# Tuning a nanobody against a CPCC domain protein

The target is a cysteine-rich CPCC domain-containing protein from Macrococcus, possibly a single domain of it. Its binding site spans strands, an acidic loop and a partly helical patch rich in aromatic residues.

Target sequence: MYQCLVCGFSFLEEQPYDKDYVGSFEICGCCGFQYGYDDYDRPDINYKQLSKEEAVMLSHKIYREEWRQQGFPVFDPSLFDKRDLLNCCLSVVSMNEHLKKRGLL

Starting nanobody: EVKLVESGGGLVQPGGSLRLSCAASGFTFFFRIKGWYRQTPGKQRDLVADIISVDDRLYGDSVKGRFTISRDNTKNTVYLQMNSLKPEDTAVYYCARGYRPKGEWAYYWGQGTQVTVSS

Modelled complex:
């Protein structure tokens, strides 16, 4: 299992990217980010002026903030204990601490 | 629960045009519709068009130059403009989001819309 670069949970079954930053097309079961589709698909980013590493990192950061603003909804609630979820969302307090510990907030 | 709903199918004469739409209903934060597939009876679903990225589209060989995939992110809707239609384009058309759990392709499918091209 590999760590998701957006949410920090290790729900990925494959590495998110190869050496050329081609995504796996896997959907993270927690945050719902899809590698290969969501990383190069933002109309507000000029990907031609960024390296591939810069492009994916910026896409992750923007998606993570949007995900946080929605209250951390979970893509596949079956991956979590129901006691950890409220209306299919993770706790904001717990998630802010989780992300800070991983350098993602 | 998110559901994909196709619309715009119907009966059209050869040489005609149709525009298909696919919309997601429900909580749409996670949902990006990426492509169109089609199926004739007794065959597997074949790729028609896929949005790879903001700048990249992929088309099946038999539809290149005749079909155009597009989307409206503000409406979370994906379209398929079908021009110069031929009888062999007759199929059920599905919108889909493909993904690769454990290295194998899987799909979230819509319910499908019938397109029939005949005189």
């Amino acid at each position: 299992m590999y760590q998701c670069l957006v949410c920090g949970f290790s729900f990925l079954e494959e590495q998110p990217y190869d050496k050329d930053y081609v995504g796996s097309f896997e959907i993270c079961g927690c945050c719902g980010f899809q590698y290969g589709y969501d990383d190069y698909d933002r109309p507000d980013i000029n990907y031609k002026q960024l390296s591939k590493e810069e492009a994916v990192m910026l896409s992750h950061k923007i998606y993570r903030e949007e995900w946080r603003q929605q209250g951390f909804p979970v893509f596949d609630p079956s991956l979590f204990d129901k006691r950890d979820l409220l209306n299919c969302c993770l706790s904001v307090v717990s998630m802010n601490e989780h992300l800070k510990k991983r350098g993602l907030l | 629960e998110v559901k994909l709903v196709e619309s715009g199918g119907g009966l059209v004469q050869p040489g005609g045009s149709l525009r298909l739409s696919c919309a997601a209903s429900g909580f749409t934060f996670f949902f990006r519709i990426k492509g169109w597939y089609r199926q004739t009876p007794g065959k597997q679903r074949d790729l028609v068009a896929d949005i790879i990225s903001v700048d990249d589209r992929l088309y099946g060989d038999s539809v290149k130059g005749r079909f155009t995939i597009s989307r409206d992110n503000t409406k979370n809707t994906v379209y398929l403009q079908m021009n110069s239609l031929k009888p062999e384009d007759t199929a059920v058309y599905y919108c889909a989001r493909g993904y690769r759990p454990k290295g194998e392709w899987a799909y979230y499918w819509g319910q499908g819309t019938q397109v029939t091209v005949s005189s």

Every structure and outcome here is computed; none of these binders has been made or assayed. Numbering runs sequentially along each chain, without an antibody scheme, and residues belong to the binder unless labelled as the target's. Each design modifies the current lead, the best sequence so far.

## D50G

Asp50 in CDR2 hydrogen-bonds to target Tyr37. Is D50G a predicted improvement or regression in binding?

Result: A regression. Gly50 makes no lasting contact, and Val54 loses target Pro43. The missing hydrogen bond probably contributes.

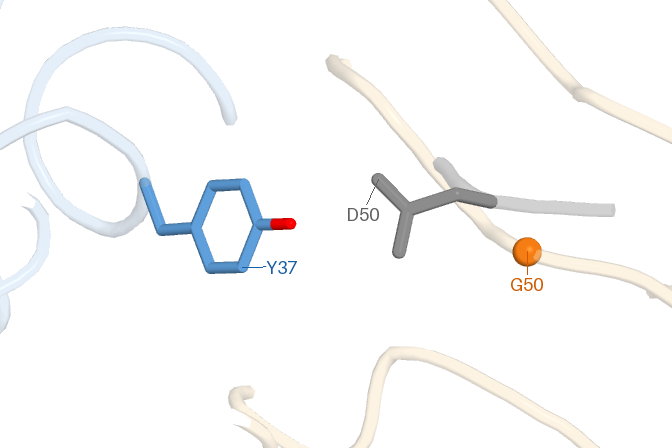
D50G beside target Tyr37, with the old side chain gray, the new residue orange and the target blue. Dashes in these pictures mark polar contacts in a single prediction; a bond that most other predictions lack is treated as absent in the text.

## K34V

Lys34 in CDR1 rests against target Tyr37 and forms a salt bridge with target Asp41. Does K34V tighten or loosen the modelled complex?

Result: It loosens the complex greatly, leaving no reliable binding pose. Short, uncharged valine presumably cannot anchor the acidic loop.

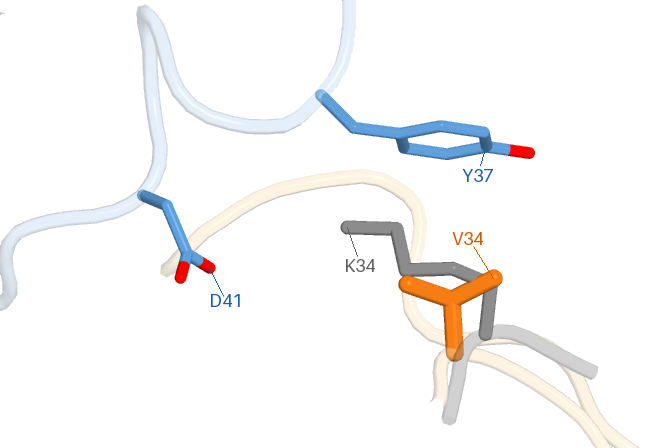
K34V with target Tyr37 and Asp41.

## V54W + R97S

Val54 in CDR2 makes backbone hydrogen bonds to target Tyr40 and Asp41 and touches target Pro43 and Tyr47. Arg97 in CDR3 bonds to target Gln34 and Asp38. Is predicted complex formation favoured or disfavoured by V54W + R97S?

Result: Strongly disfavoured. The binder cannot be placed with confidence. Tryptophan's bulk, the lost charge or both may be responsible.

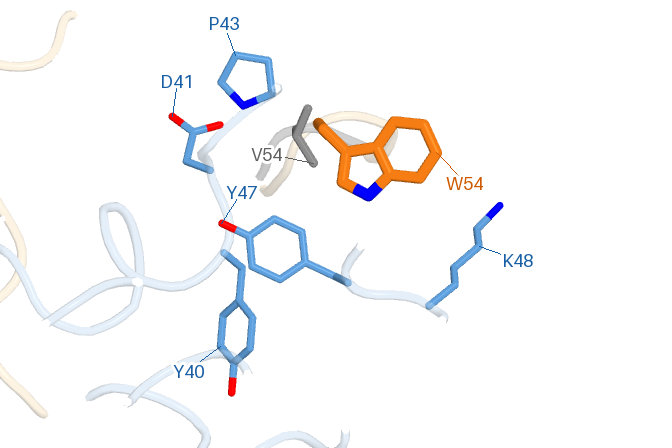
V54W overlaid on the earlier pose, with target Tyr40, Asp41, Pro43 and Tyr47.

## S53T + R97Q + G98Y

Ser53 in CDR2 touches target Tyr40, Arg97 pairs with target Asp38, and the Gly98 backbone bonds to target Gln34. How is this design expected to compare with the current lead?

Result: It probably underperforms by a wide margin. No dependable pose emerges, perhaps because CDR3 loses a charge while gaining a bulky ring.

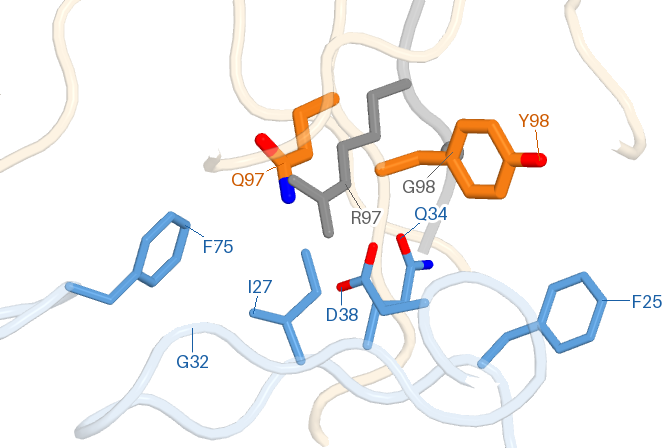
R97Q and G98Y with target Phe25, Ile27, Gln34 and Asp38.

## T28P + I33V

Neither Thr28 nor Ile33 in CDR1 touches the target consistently. Is T28P + I33V a predicted improvement or regression?

Result: An improvement, and both substitutions carry forward. Pro28 grazes target Pro73, while Val33 makes no stable contact. Val2 gains target Phe75 and Phe27 gains target Gly32 and Val74, as Phe30 leaves target Cys31, Gly32 and Pro73. The benefit may come from reshaping CDR1.

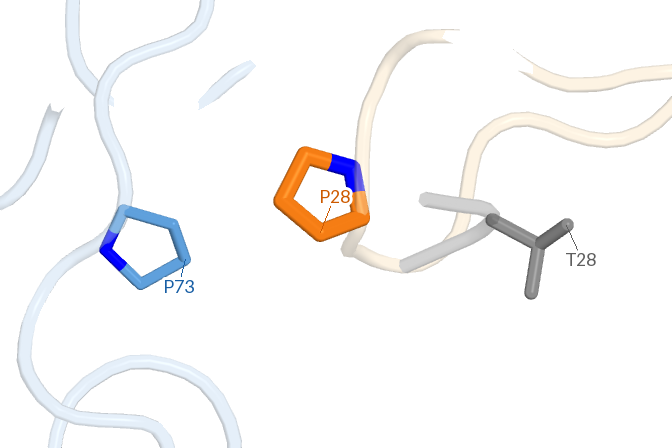
T28P with target Pro73.

## F30N

Phe30 in CDR1 now lies against target Glu66. Does F30N tighten or loosen the modelled complex?

Result: It tightens the complex and joins the current lead. Asn30 meets target Tyr63 and Pro28 reaches target Phe75, although Val2 and Phe27 lose contacts. A small polar side chain may suit this charged helix surface better than a hydrophobic ring.

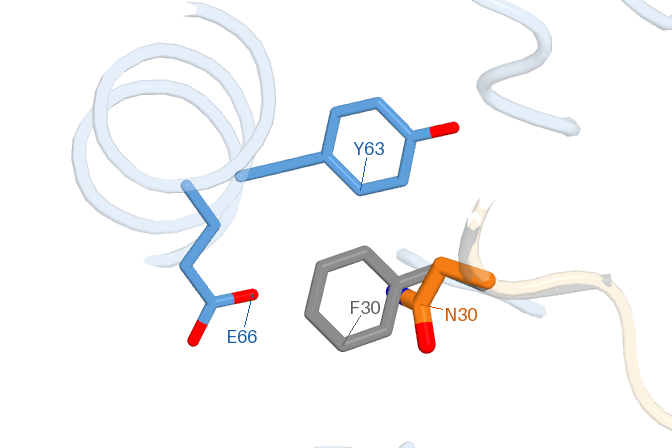
F30N with target Tyr63 and Glu66.

## R100Q

Arg100 in CDR3 leans on target Phe25, and their backbones hydrogen-bond. Is predicted complex formation favoured or disfavoured by R100Q?

Result: Disfavoured. Gln100 keeps both interactions, so contacts do not explain the decline. Longer-range attraction to the acidic target may matter.

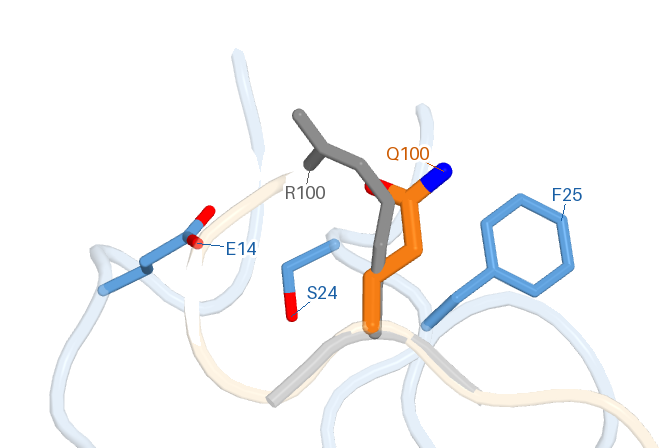
R100Q with target Glu14, Ser24 and Phe25.

## I51V + V54M

In CDR2, Ile51 brushes target Tyr37, while Val54 nestles between the target's acidic loop and its Tyr47. How is I51V + V54M expected to compare with the current lead?

Result: It probably underperforms. Val51 makes no lasting contact, and Met54 loses target Tyr47 and the backbone bond to target Tyr40, which Ser53 also leaves. Methionine may fit less neatly, though neither substitution is tested alone.

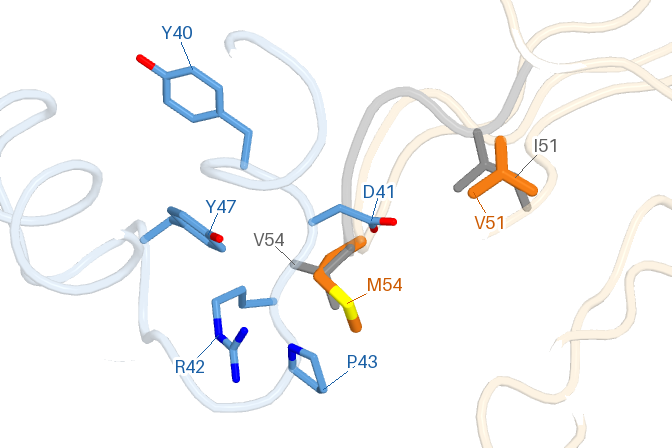
V54M and I51V with target Tyr40, Asp41, Pro43 and Tyr47.

## F27S + F29Q

In CDR1, Phe27 touches target Phe75, and Phe29 sits among target Tyr63, Glu66, Trp67, Gln70 and Pro73. Is F27S + F29Q a predicted improvement or regression?

Result: A large regression, with no trustworthy pose. Replacing both rings with polar groups probably removes important hydrophobic packing.

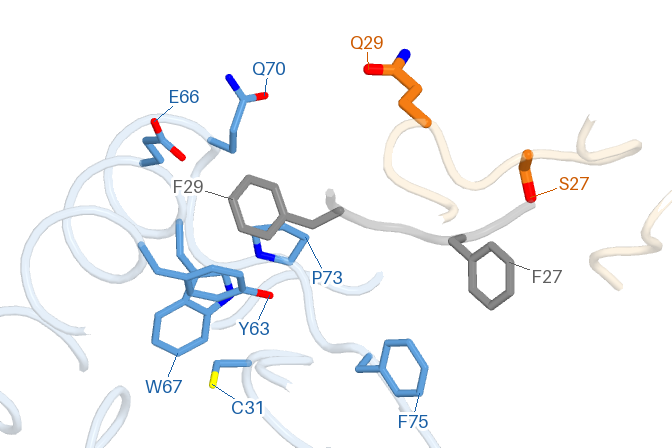
F29Q and F27S overlaid on the earlier pose, with target Tyr63, Trp67, Pro73 and Phe75.

## K34R + P101K + K102S

Lys34 engages target Tyr37 and Asp41. In CDR3, Pro101 has no regular partner and Lys102 touches target Glu13. Do these substitutions tighten or loosen the modelled complex?

Result: They tighten it, and all three carry forward. Arg34 keeps lysine's contacts, adding a salt bridge to target Asp38 and a hydrogen bond to the backbone of target Tyr37. Lys101 forms a salt bridge with target Glu13, to which Ser102 hydrogen-bonds, while Gly103 releases target Glu14. Arginine's broad guanidinium group and the relocated CDR3 charge could each help.

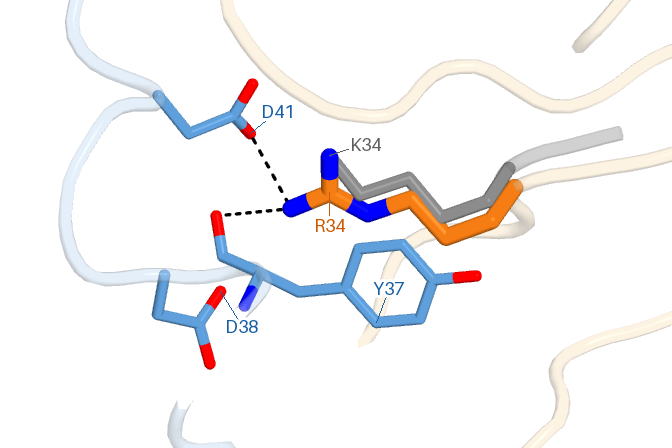
K34R with target Tyr37, Asp38 and Asp41.

## R34L + S53D + Y99E

Arg34 bridges target Asp38 and Asp41, Ser53 touches target Tyr40, and Tyr99 in CDR3 covers target Ile27. Do these substitutions favour or disfavour predicted complex formation?

Result: They strongly disfavour it, and no convincing pose remains. Removing a positive charge while adding two negative ones probably repels the acidic site.

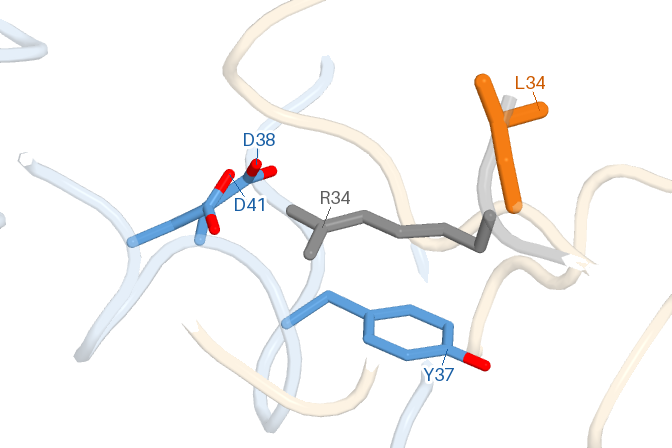
R34L overlaid on the earlier pose, with target Tyr37, Asp38 and Asp41.

## D50W + Y99I

Asp50 touches and hydrogen-bonds to target Tyr37, and Tyr99 rests on target Ile27. How is D50W + Y99I expected to compare with the current lead?

Result: It probably underperforms badly. Both replacements retain those contacts, but Arg34 loses its bonds to target Tyr37 and Asp38. Bulky tryptophan may disturb that arginine, although Y99I could also contribute.

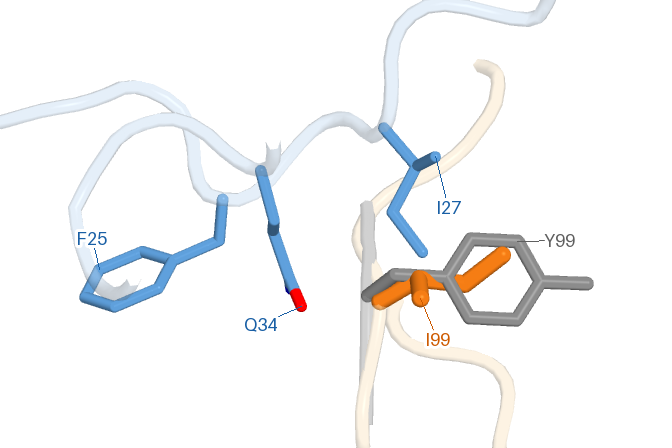
Y99I with target Phe25, Ile27 and Gln34.

## R32Y + R97N

Arg32 in CDR1 pairs with target Asp41, and Arg97 with target Gln34 and Asp38. Is R32Y + R97N a predicted improvement or regression?

Result: A regression. Tyr32 only skims target Asp38 and Asp41, and Asn97 scarcely reaches target Gln34. The lost salt bridges are the likely cause.

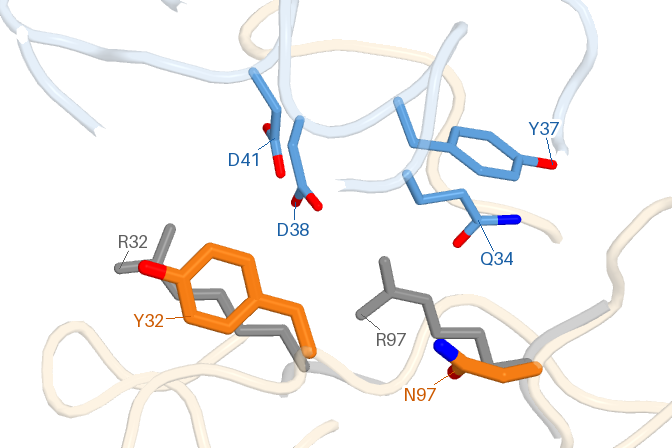
R97N and R32Y with target Gln34, Tyr37, Asp38 and Asp41.

## R32K + R34K + R100S

Arg32 and Arg34 share target Asp41, Arg34 also reaches target Asp38, and Arg100 lies along target Phe25. Do these substitutions tighten or loosen the modelled complex?

Result: They loosen it. Ser100 preserves its contacts, but neither lysine forms a salt bridge, and Asp50 leaves target Tyr37. Arginine's shape may matter alongside its charge.

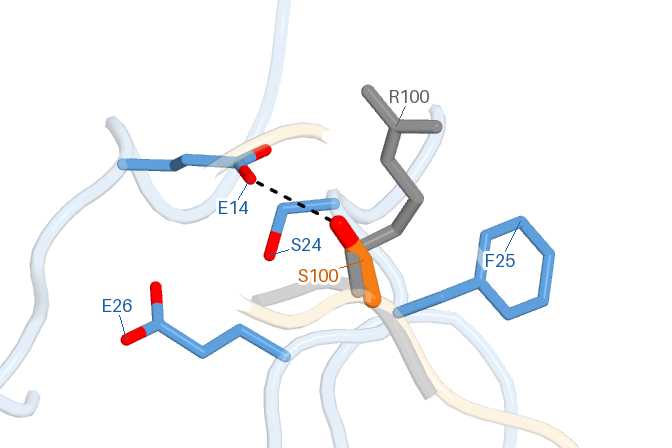
R100S with target Glu14, Ser24, Phe25 and Glu26.

## Y108L

Tyr108 in CDR3 sits against target Phe75. Is predicted complex formation favoured or disfavoured by Y108L?

Result: Disfavoured. Leu108 holds no contact, and Asp50 loses target Tyr37. An aromatic ring probably reaches and covers the target's phenylalanine better.

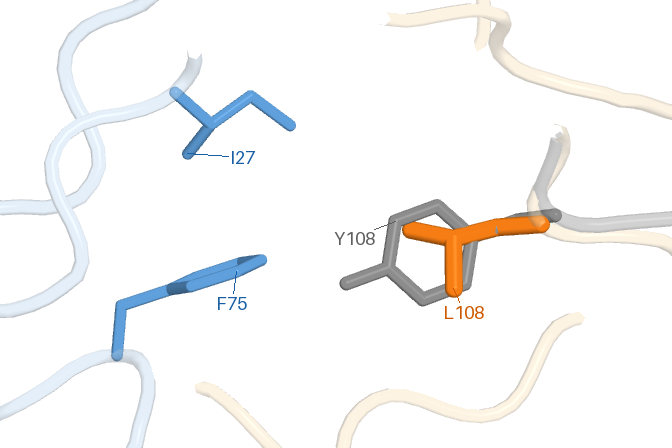
Y108L with target Ile27 and Phe75.

## F31Y + Y108M

Phe31 in CDR1 grazes target Phe75, which Tyr108 contacts more fully. How is F31Y + Y108M expected to compare with the current lead?

Result: It probably underperforms. Tyr31 has no stable contact, while Met108 still touches target Phe75. Flexible methionine may replace a ring poorly, but F31Y could share the cost.

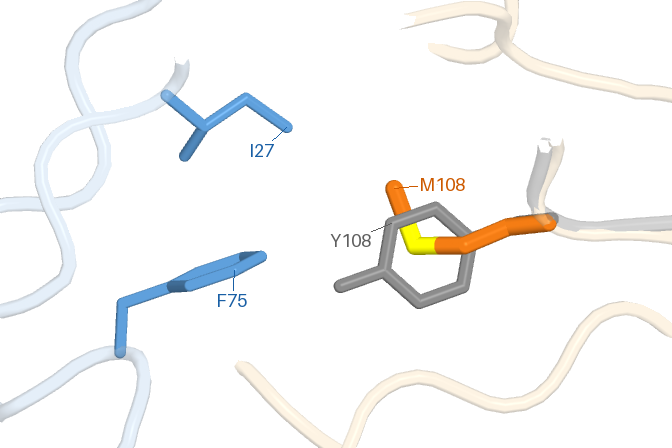
Y108M with target Ile27 and Phe75.

## G98M

The backbone of Gly98 in CDR3 hydrogen-bonds to target Gln34. Is G98M a predicted improvement or regression?

Result: A regression. That bond survives, but Arg34 loses its bonds to target Tyr37 and Asp38, and Asn30 leaves target Tyr63. A large side chain here may displace neighbouring binder residues.

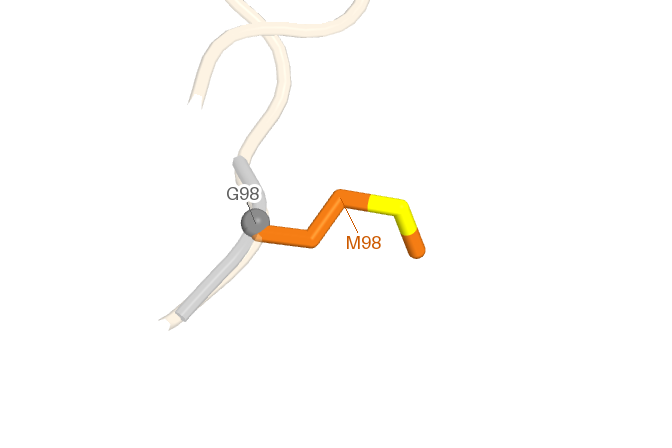
G98M, with no target residue near enough to draw.

## R32K + R34K + R100G

Arg32 and Arg34 form salt bridges with the target's acidic loop, while Arg100 adjoins target Phe25. Do these substitutions tighten or loosen the modelled complex?

Result: They loosen it greatly. Lys32 pairs with target Asp41, but Lys34 forms no salt bridge and Asp50 loses target Tyr37. Gly100 keeps only its backbone bond. Since the otherwise identical serine design suffers less, glycine's flexibility or lost packing probably adds to the damage.

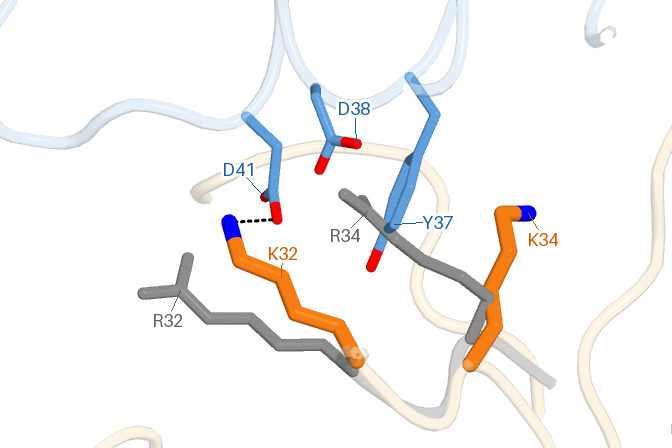
R34K and R32K with target Tyr37, Asp38 and Asp41.

## L58I

Leu58 in CDR2 has no persistent target contact. Is predicted complex formation favoured or disfavoured by L58I?

Result: Neither; formation is about the same, and the current lead stays. Ile58 also lies outside the interface, which probably explains the tolerance.

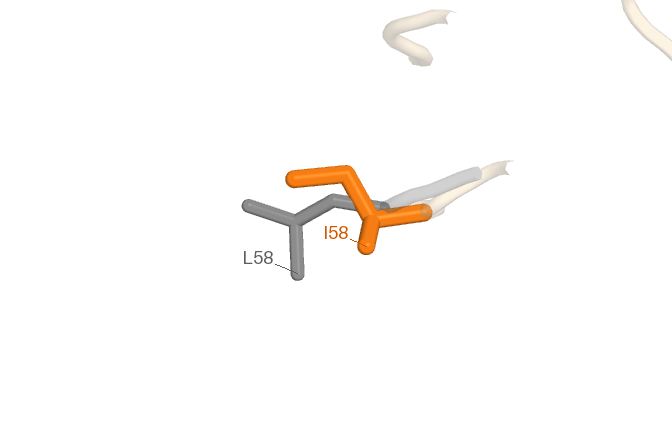
L58I, with no target residue near enough to draw.

## What this target wants from a binder

The best design carries T28P + F30N + I33V + K34R + P101K + K102S. Its interface is confidently modelled, and it is predicted to bind far better than the starting nanobody.

Final sequence: EVKLVESGGGLVQPGGSLRLSCAASGFPFNFRVRGWYRQTPGKQRDLVADIISVDDRLYGDSVKGRFTISRDNTKNTVYLQMNSLKPEDTAVYYCARGYRKSGEWAYYWGQGTQVTVSS

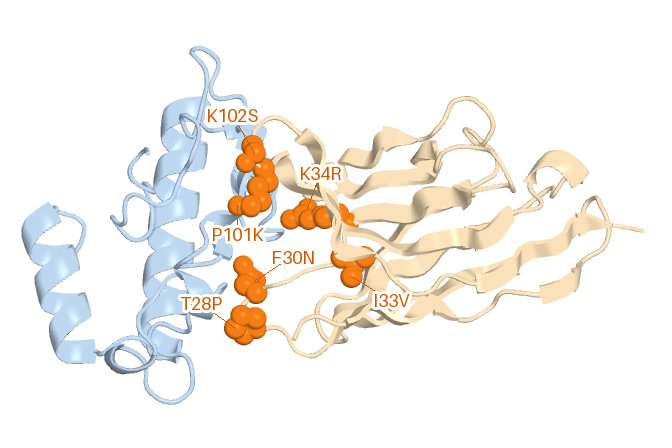
The final complex, with the target pale blue, the binder pale orange and side chains that differ from the start as orange spheres.

The predictions favour arginines at binder positions 32, 34 and 97, which join framework Arg71 in facing target Asp38 and Asp41. Asp50 holds target Tyr37 nearby, while Lys101 and Ser102 engage target Glu13. Arginine is also preferred at position 100.

Around this charged centre, they favour aromatic packing: Phe29 near target Trp67, Tyr108 on target Phe75, and Tyr99 and the unvaried Trp105 on target Ile27 and Phe25. Compact residues suit other positions, notably Pro28, Asn30, Val54 and Gly98. Many of these preferences rest on grouped substitutions, so individual contributions remain uncertain.

The predictions argue against removing positive charge or adding acids near the acidic loop, stripping the rings from positions 27, 29 and 108, crowding positions 50, 54 and 98, and placing glycine at position 50 or 100.